Engineer: The target is an XRE family transcriptional regulator: MPYSQDIIDKIGETPKSLGNQLGRWAIYHDFSVVRIAKALGVTRQTVYNWFLGKDIFPAYRDRAEWMLKILQSSHNAEDAWRKVCKDLNLEP

The starting nanobody, numbered sequentially along its chain, is: DVQLQASGGGSVQAGGSLRLSCVASQNISGLVTVGWYRQVPGSQRERVALIRRGRISYAGSVEGRFTISRDNAKNSIYLQMNNLKPEDSAVYYCRAFSLDQYWGQGTQVTVSS

Computed backbone of the complex, before any changes:
């Protein structure tokens, strides 16, 4: 259970943005913030702030869109992580 | 896009029971989270009971007295409320979500001593 119900409720009450949609799809798959932070090279707190509507700095927008597309095209968290690891040449 | 219709509220004496029902306009088998929230005027909505990916949780104040269930074949979510107390009086809302959030209109529960 990578997400508490409190954070799930807050994300669901936040207006849609790129970062908020990333959070909604992460929750949908139970895809952890730790994996997102690792893949994007940012802190977990940065990822949570994006989920709650903070603007994504331009330097990270393409990475966030890439991650969102992977989550949207995946069957589950492990499928998504496999795709992330393939694209980034990371060990699964 | 998904519409939720809640029913089953009413007035009951303390110690009594009520069963709330929530019917969805579409198939709910793919919904990751379904649940019940309640609100007393002037307060924030409070989580009462949830089913998330098959795991059930309750607010501490209702555990042992309330039972949430879902029937995917009937597109329905239920809240069985036993041994009701005056502090259970509130408007009860059903909720469902996966990517988008859906709320039902509230159903009033009033418990008199």
């Amino acid at each position: 259970m990578p997400y508490s119900q409190d954070i799930i409720d807050k994300i669901g009450e936040t207006p849609k943005s790129l970062g908020n949609q990333l959070g909604r799809w992460a929750i949908y798959h139970d895809f952890s913030v730790v994996r997102i932070a690792k893949a994007l090279g940012v802190t977990r707190q940065t990822v949570y702030n994006w989920f709650l509507g903070k603007d994504i700095f331009p330097a990270y927008r393409d990475r966030a869109e890439w991650m969102l597309k992977i989550l949207q095209s995946s069957h589950n968290a492990e499928d998504a992580w496999r795709k992330v690891c393939k694209d980034l040449n990371l060990e699964p | 896009d998904v519409q939720l219709q809640a029913s089953g509220g009413g007035s009951v004496q303390a110690g009594g029971s009520l069963r709330l029902s929530c019917v969805a306009s579409q198939n709910i088998s793919g919904l990751v989270t379904v649940g019940w929230y309640r609100q007393v005027p002037g307060s924030q909505r409070e989580r009462v009971a949830l089913i998330r990916r098959g795991r059930i949780s309750y607010a501490g104040s209702v555990e042992g007295r309330f039972t949430i269930s879902r029937d995917n074949a009937k597109n329905s979510i239920y809240l069985q409320m036993n041994n009701l107390k005056p502090e259970d009086s509130a408007v009860y809302y059903c909720r469902a979500f996966s990517l988008d959030q859906y709320w039902g209109q509230g159903t009033q529960v009033t418990v008199s001593s």

Analyst: All structures and outcomes here are computed predictions, and none is confirmed by experiment.

Engineer: What does p.Leu31Phe + p.Arg52Lys do to the binder?

Analyst: It ranks far better and becomes the reference. In CDR2, Arg52 touches the target's Ile8, Ile27 and Asp30, whereas Lys52 hydrogen-bonds to the target's Tyr3 backbone. Position 31 in CDR1 makes no lasting contact either way. Binder Asp100 gains a salt bridge to target Arg24. This mutant can't separate the swaps' contributions.

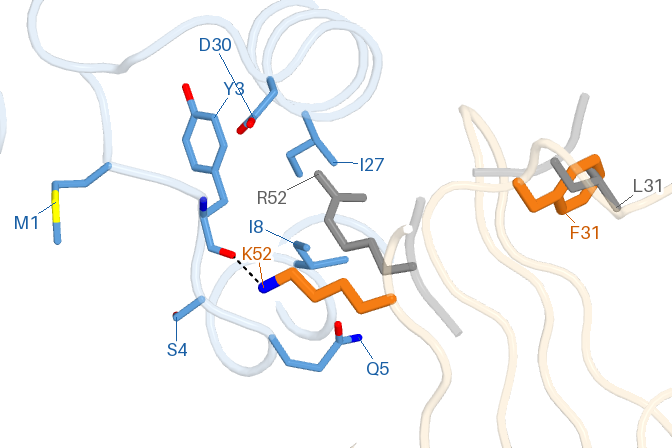
The swaps p.Leu31Phe + p.Arg52Lys, with old side chains gray, new ones orange, and target residues including Tyr3, Ile8 and Asp30 blue. Throughout, dashed lines are the polar contacts of just the one model drawn; only those that persist from model to model count as bonds in the text.

Engineer: And p.Thr33Asp + p.Leu99Gly?

Analyst: Far worse, with no reliable binding pose. In the reference, CDR1's Thr33 rests against target Gln5, and CDR3's Leu99 against target Arg24, Trp25 and Tyr28. Glycine can't cover that largely aromatic patch, and aspartate adds charge near an acidic helix; either could be responsible.

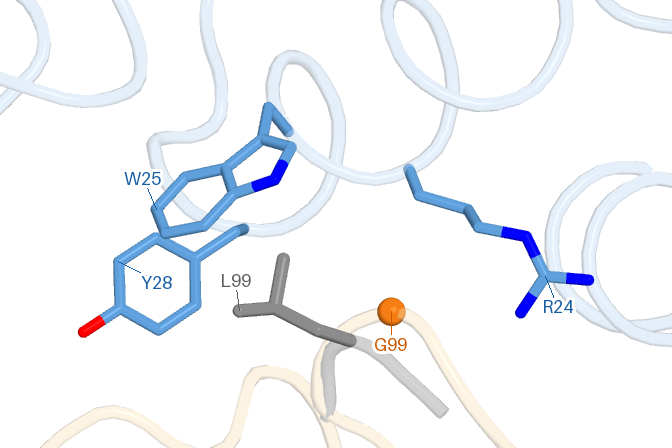
The swap p.Leu99Gly beside target Arg24, Trp25 and Tyr28.

Engineer: What about p.Leu50Met + p.Arg53Pro?

Analyst: That ranks far worse. In CDR2, Met50 keeps leucine's contact with target Gln5, but Pro53 loses arginine's hydrogen bonds to the target backbone at Ile27 and Tyr28. Proline has no hydrogen-bond donor, making it the likelier cause.

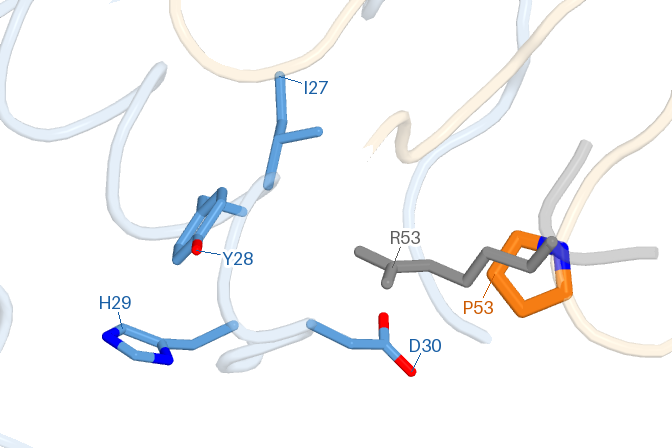
The swap p.Arg53Pro with target Ile27, Tyr28 and Asp30.

Engineer: How does p.Gln101Thr fare?

Analyst: It ranks better and is carried forward. This CDR3 residue keeps its hydrogen bond to the target's Gly12 backbone but stops packing there. Binder Phe97 now lies against Gly12, and binder Trp103 hydrogen-bonds to target Glu13. The shorter side chain may let its neighbours approach.

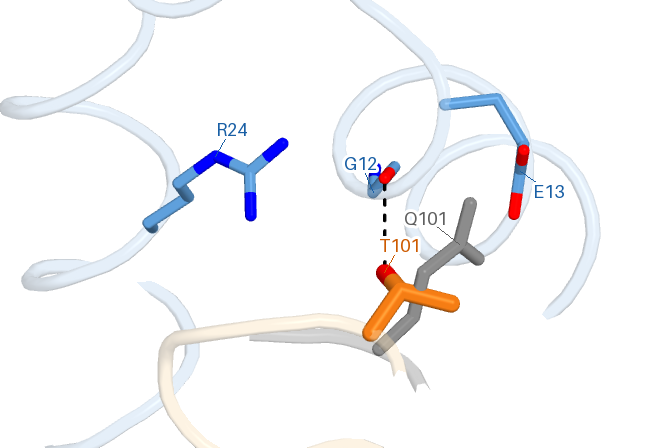
The swap p.Gln101Thr near target Gly12, Glu13 and Arg24.

Engineer: And p.Thr101Arg at the same position?

Analyst: Worse than the reference. The hydrogen bond moves along the target backbone from Gly12 to Glu13. Although binder Arg45 gains a salt bridge to Glu13, binder Arg95, Leu99 and Trp103 lose polar links to target Asp9, Arg24 and Glu13, respectively. The long side chain seems to disturb its surroundings.

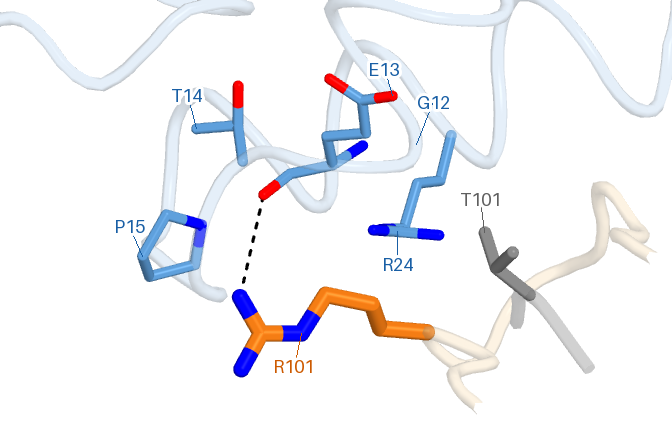
The swap p.Thr101Arg near target Gly12, Glu13 and Pro15.

Engineer: What happens with p.Arg95Lys + p.Phe97Lys?

Analyst: The mutant ranks far worse, and its placement is uncertain. In the reference's CDR3, Arg95 pairs with target Asp9, while Phe97 covers target Ile8, Gly12 and Ile27. Lysine preserves the charge at 95, so I suspect the charge placed against a nonpolar surface at 97.

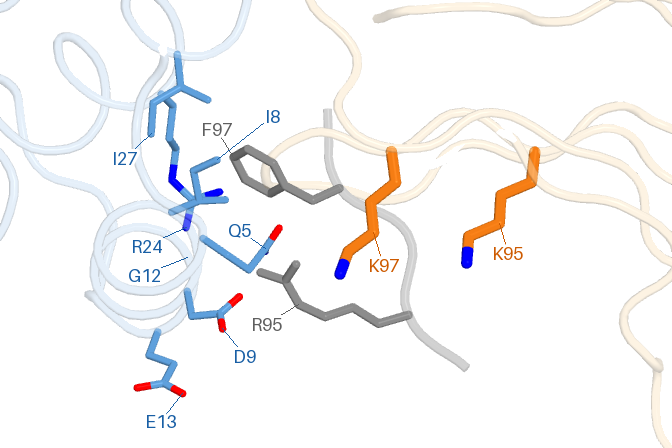
The swaps p.Arg95Lys + p.Phe97Lys with target Ile8, Asp9, Gly12 and Ile27.

Engineer: How about p.Phe97Trp + p.Ser98Ala?

Analyst: It also ranks far worse. Trp97 trades target Gly12 for Arg24, while Ala98, like serine, only grazes the target. Binder Thr101 and Trp103 lose their hydrogen bonds to target Gly12 and Glu13, perhaps because the larger ring displaces CDR3.

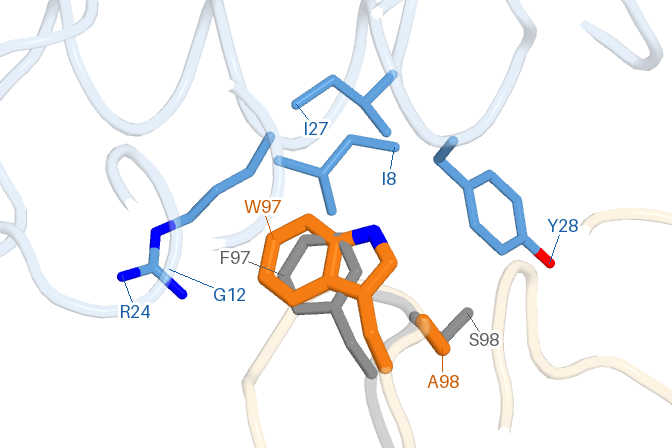
The swaps p.Phe97Trp + p.Ser98Ala with target Ile8, Arg24, Ile27 and Tyr28.

Engineer: And p.Arg53Lys + p.Ser98Trp?

Analyst: Far worse. Trp98 gains packing against target Tyr28, but Lys53 loses arginine's bonds to the target's Ile27 and Tyr28 backbone. Hydrogen bonds from binder Thr101 and Trp103 disappear too. Positive charge alone may not suffice at 53, though bulk at 98 could share the blame.

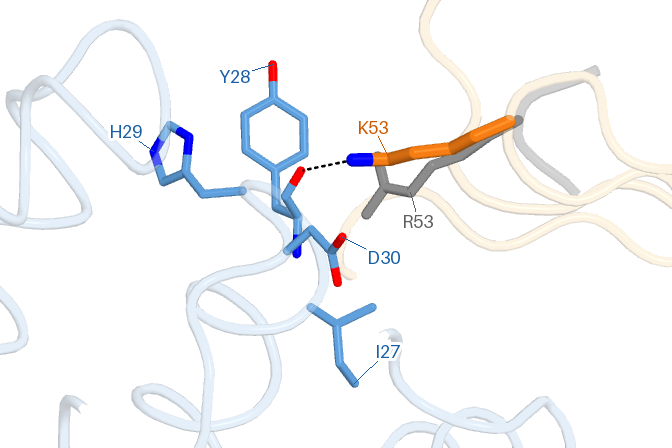
The swap p.Arg53Lys beside target Ile27, Tyr28 and Asp30.

Engineer: Where does p.Leu50Val + p.Thr101Gln land?

Analyst: About level, so the reference stays. Val50 still touches target Gln5, and Gln101 resumes packing against target Gly12. Binder Trp103 loses its bond to target Glu13, a loss possibly offset by new Gln5 contacts from binder Thr33 and Tyr37.

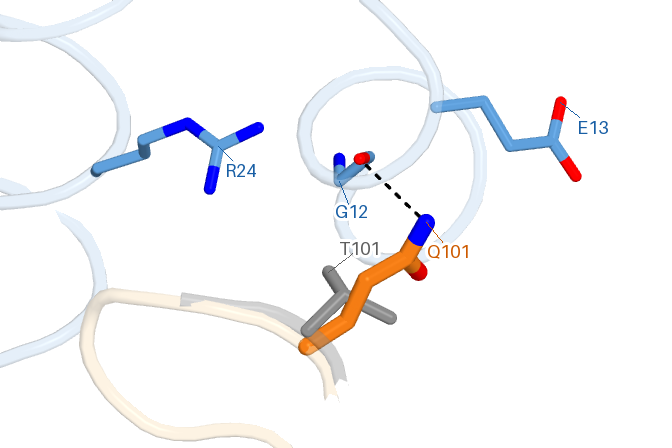
The swap p.Thr101Gln near target Gly12 and Glu13.

Engineer: What of p.Phe97Met + p.Leu99Phe?

Analyst: It ranks far worse, without a dependable pose to inspect. The reference residues cover the target's Ile8 and Trp25 patches. Both replacements are hydrophobic, which suggests that shape also matters in at least one position.

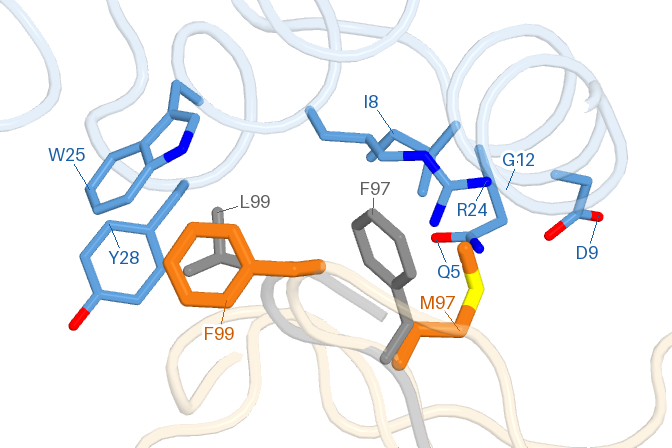
The swaps p.Phe97Met + p.Leu99Phe with target Ile8, Trp25 and Tyr28.

Engineer: And p.Leu50Pro + p.Arg95Lys?

Analyst: This mutant ranks better and becomes the reference. Pro50 retains the contact with target Gln5, and Lys95 the salt bridge to target Asp9. Binder Phe97 leaves target Ile27, but in CDR1, Val32 gains target Ile8, and Thr33 packs against and hydrogen-bonds to Gln5. Smaller side chains may let that loop settle closer, though neither swap earns sole credit.

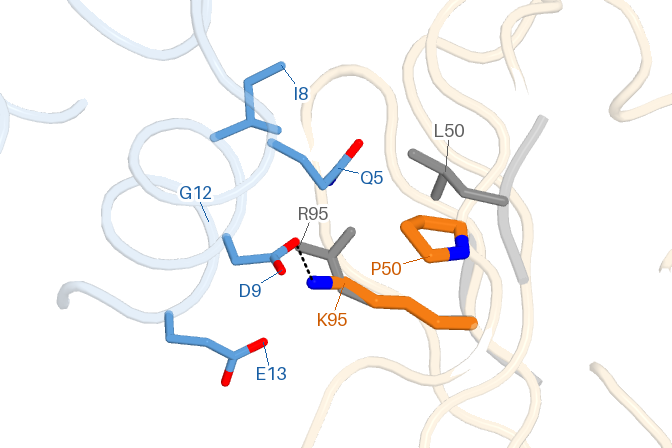
The swaps p.Leu50Pro + p.Arg95Lys with target Gln5, Ile8 and Asp9.

Engineer: What does p.Thr101Lys do?

Analyst: The ranking is far worse. Lys101 packs against target Glu13 and forms a salt bridge with it, giving up threonine's bond to the target's Gly12 backbone. Arginine loses that bond too, so it appears more valuable than a charge pair here.

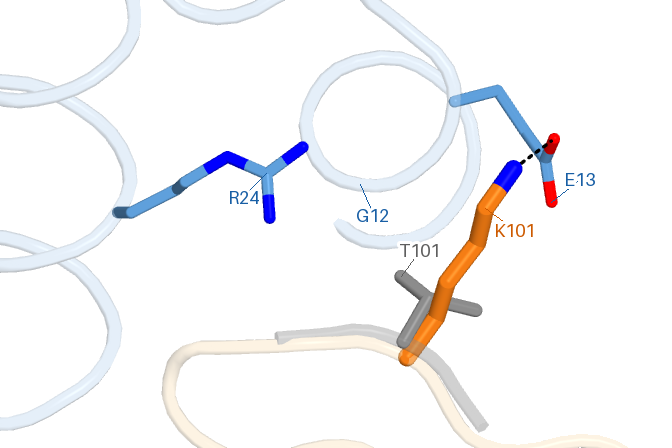
The swap p.Thr101Lys beside target Gly12 and Glu13.

Engineer: How does p.Arg53Gly + p.Phe97Trp compare?

Analyst: It ranks far worse. Gly53 loses the bonds to the target's Ile27 and Tyr28 backbone, and the ring at 97 shifts from target Ile8 and Gly12 to Arg24 and Ile27. A new salt bridge from binder Lys52 to target Asp30 apparently can't compensate.

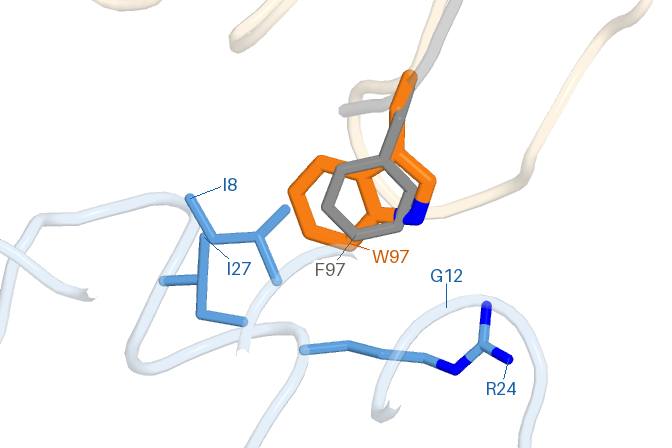
The swap p.Phe97Trp with target Ile8, Gly12, Arg24 and Ile27.

Engineer: And p.Lys52Leu?

Analyst: Essentially tied, and Lys52 stays. Leucine loses the hydrogen bond to the target's Tyr3 backbone but keeps target Ile8 and adds Gln5. Extra packing may substitute for the bond, and a positive charge seems dispensable here.

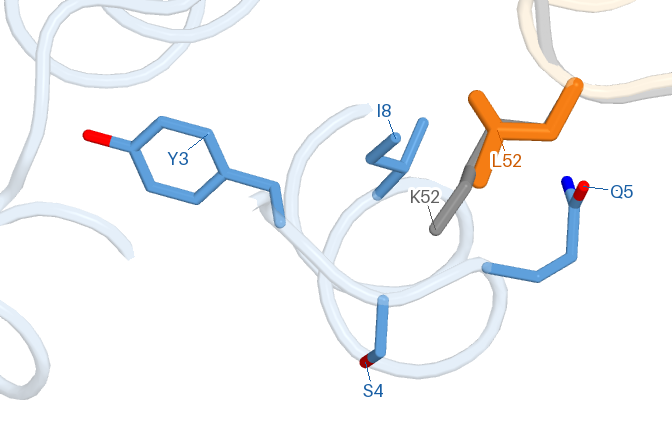
The swap p.Lys52Leu near target Tyr3, Gln5 and Ile8.

Engineer: What about p.Lys52Tyr + p.Leu99Gln?

Analyst: That pair ranks far worse. Tyr52 exchanges the bond to target Tyr3 for bonds to Ile27 and Asp30. Gln99 keeps its backbone bond to target Arg24 but no longer packs against it, and binder Val32 moves from target Ile8 and Ile27 to Tyr28. Bulk at 52 or a polar group on the aromatic patch could explain the drop.

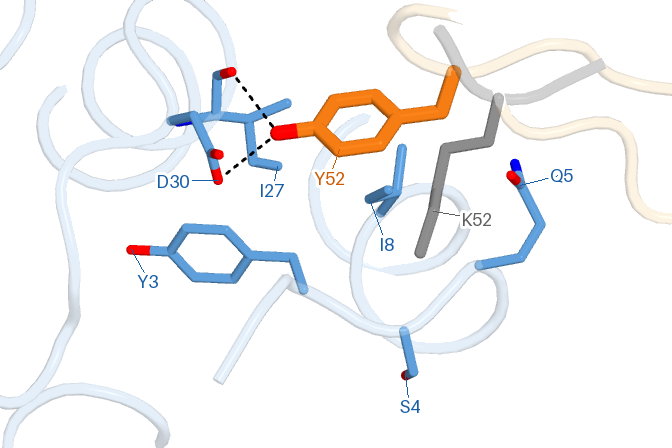
The swap p.Lys52Tyr with target Tyr3, Ile8, Ile27 and Asp30.

Engineer: How does p.Phe97Leu + p.Asp100Asn fare?

Analyst: It ranks about the same and isn't kept. Leu97 holds target Ile8 but loses Gly12. In CDR3, Asn100 replaces aspartate's salt bridges to target Lys16 and Arg24 with hydrogen bonds. Each seems to preserve enough of the original role.

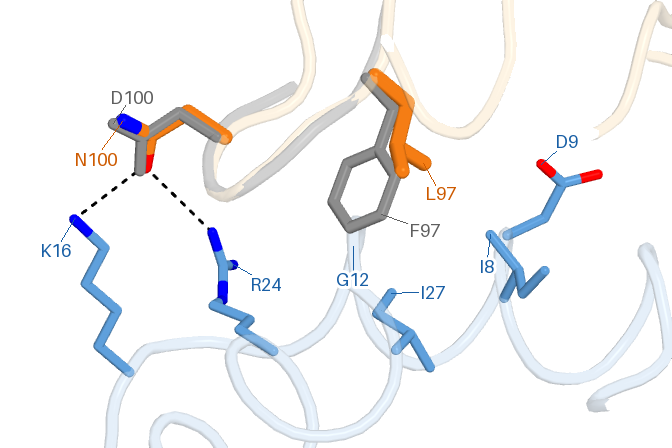
The swaps p.Phe97Leu + p.Asp100Asn with target Ile8, Lys16 and Arg24.

Engineer: And p.Lys52Val + p.Lys95Arg?

Analyst: Worse. Val52 touches target Gln5 instead of Tyr3 and Ile8, while Arg95 pairs with target Glu13 as well as Asp9. Binder Thr33 lets go of Gln5, and binder Arg53 loses its bond to target Tyr28. Those losses may outweigh the added salt bridge.

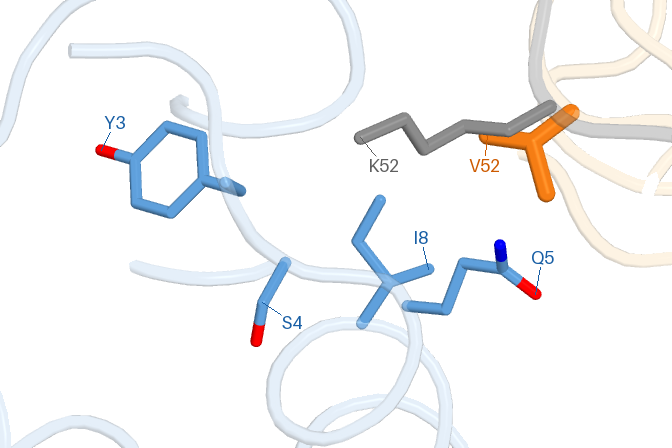
The swap p.Lys52Val near target Tyr3, Gln5 and Ile8.

Engineer: What about p.Lys52Arg alone?

Analyst: It ranks worse. Arginine keeps lysine's contacts with target Tyr3 and Ile8 and adds Met1, so the contacts don't explain the result. It does suggest that lysine contributes to the first mutant's gain.

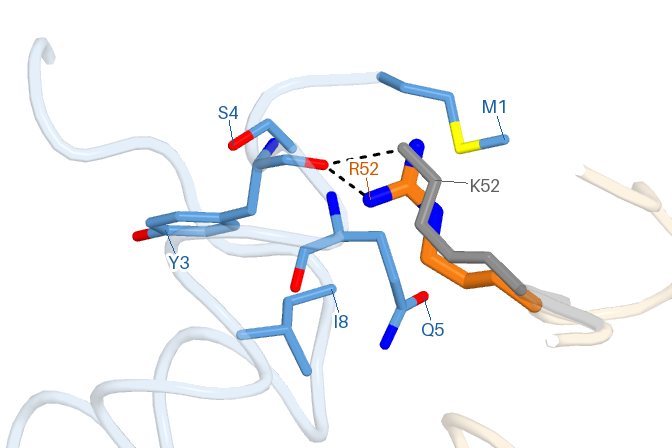
The swap p.Lys52Arg with target Met1, Tyr3 and Ile8.

Engineer: And p.Arg53Leu + p.Phe97Arg?

Analyst: Far worse, and no trustworthy pose emerges. A leucine side chain can't reproduce Arg53's hydrogen bonds to the target backbone, and Arg97 brings charge where phenylalanine meets target Ile8 and Gly12. Either might be enough.

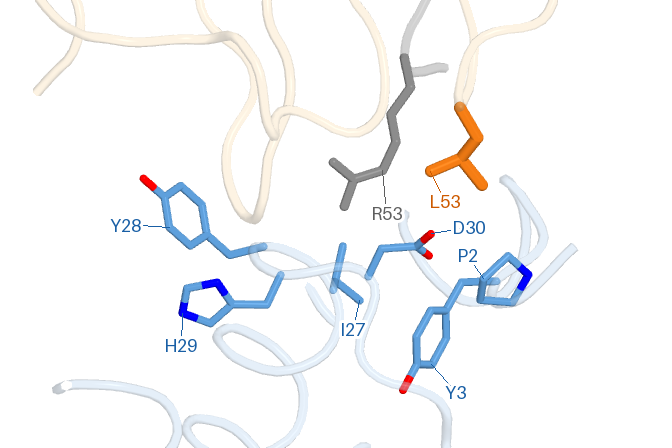
The swap p.Arg53Leu beside target Ile27, Tyr28 and Asp30.

Engineer: Which design is best overall?

Analyst: The one carrying p.Leu31Phe + p.Leu50Pro + p.Arg52Lys + p.Arg95Lys + p.Gln101Thr. It ranks far better than the start and has a confidently predicted interface. Its sequence is: DVQLQASGGGSVQAGGSLRLSCVASQNISGFVTVGWYRQVPGSQRERVAPIKRGRISYAGSVEGRFTISRDNAKNSIYLQMNNLKPEDSAVYYCKAFSLDTYWGQGTQVTVSS

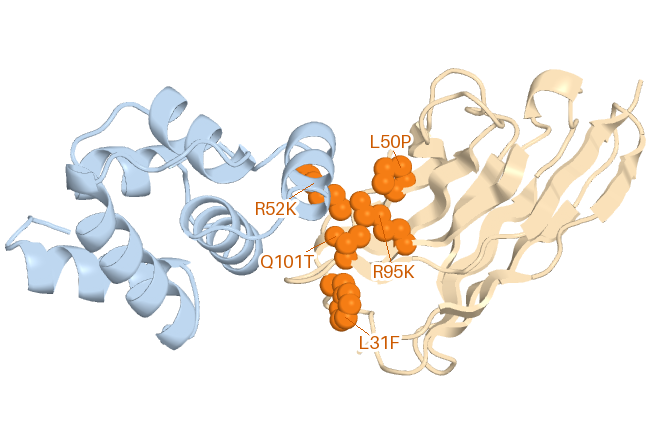
The whole final complex, with the target pale blue, the binder pale orange and side chains that differ from the start as orange spheres.

Engineer: So what does this target want from a binder?

Analyst: The predictions favor nonpolar packing flanked by well-placed polar groups. Binder Val32 and Phe97 cover the target's Ile8 region, and binder Leu99 covers target Arg24, Trp25 and Tyr28. Target Asp9 pairs with the binder's Lys95 and framework Arg47 and hydrogen-bonds to its Tyr37, while target Lys16 and Arg24 take an acidic or amide partner at binder position 100.

The target backbone appears just as important, favoring Arg53 and Thr101 in the binder. Binder position 52 suits lysine or leucine, and Pro50, alongside Lys95, is favored beside target Gln5. The predictions argue against arginine at 52 and long, positive side chains at 101. Replacing Arg53 or Leu99, or putting tryptophan or a positive charge at 97, also looks best avoided, though that evidence comes only from paired swaps.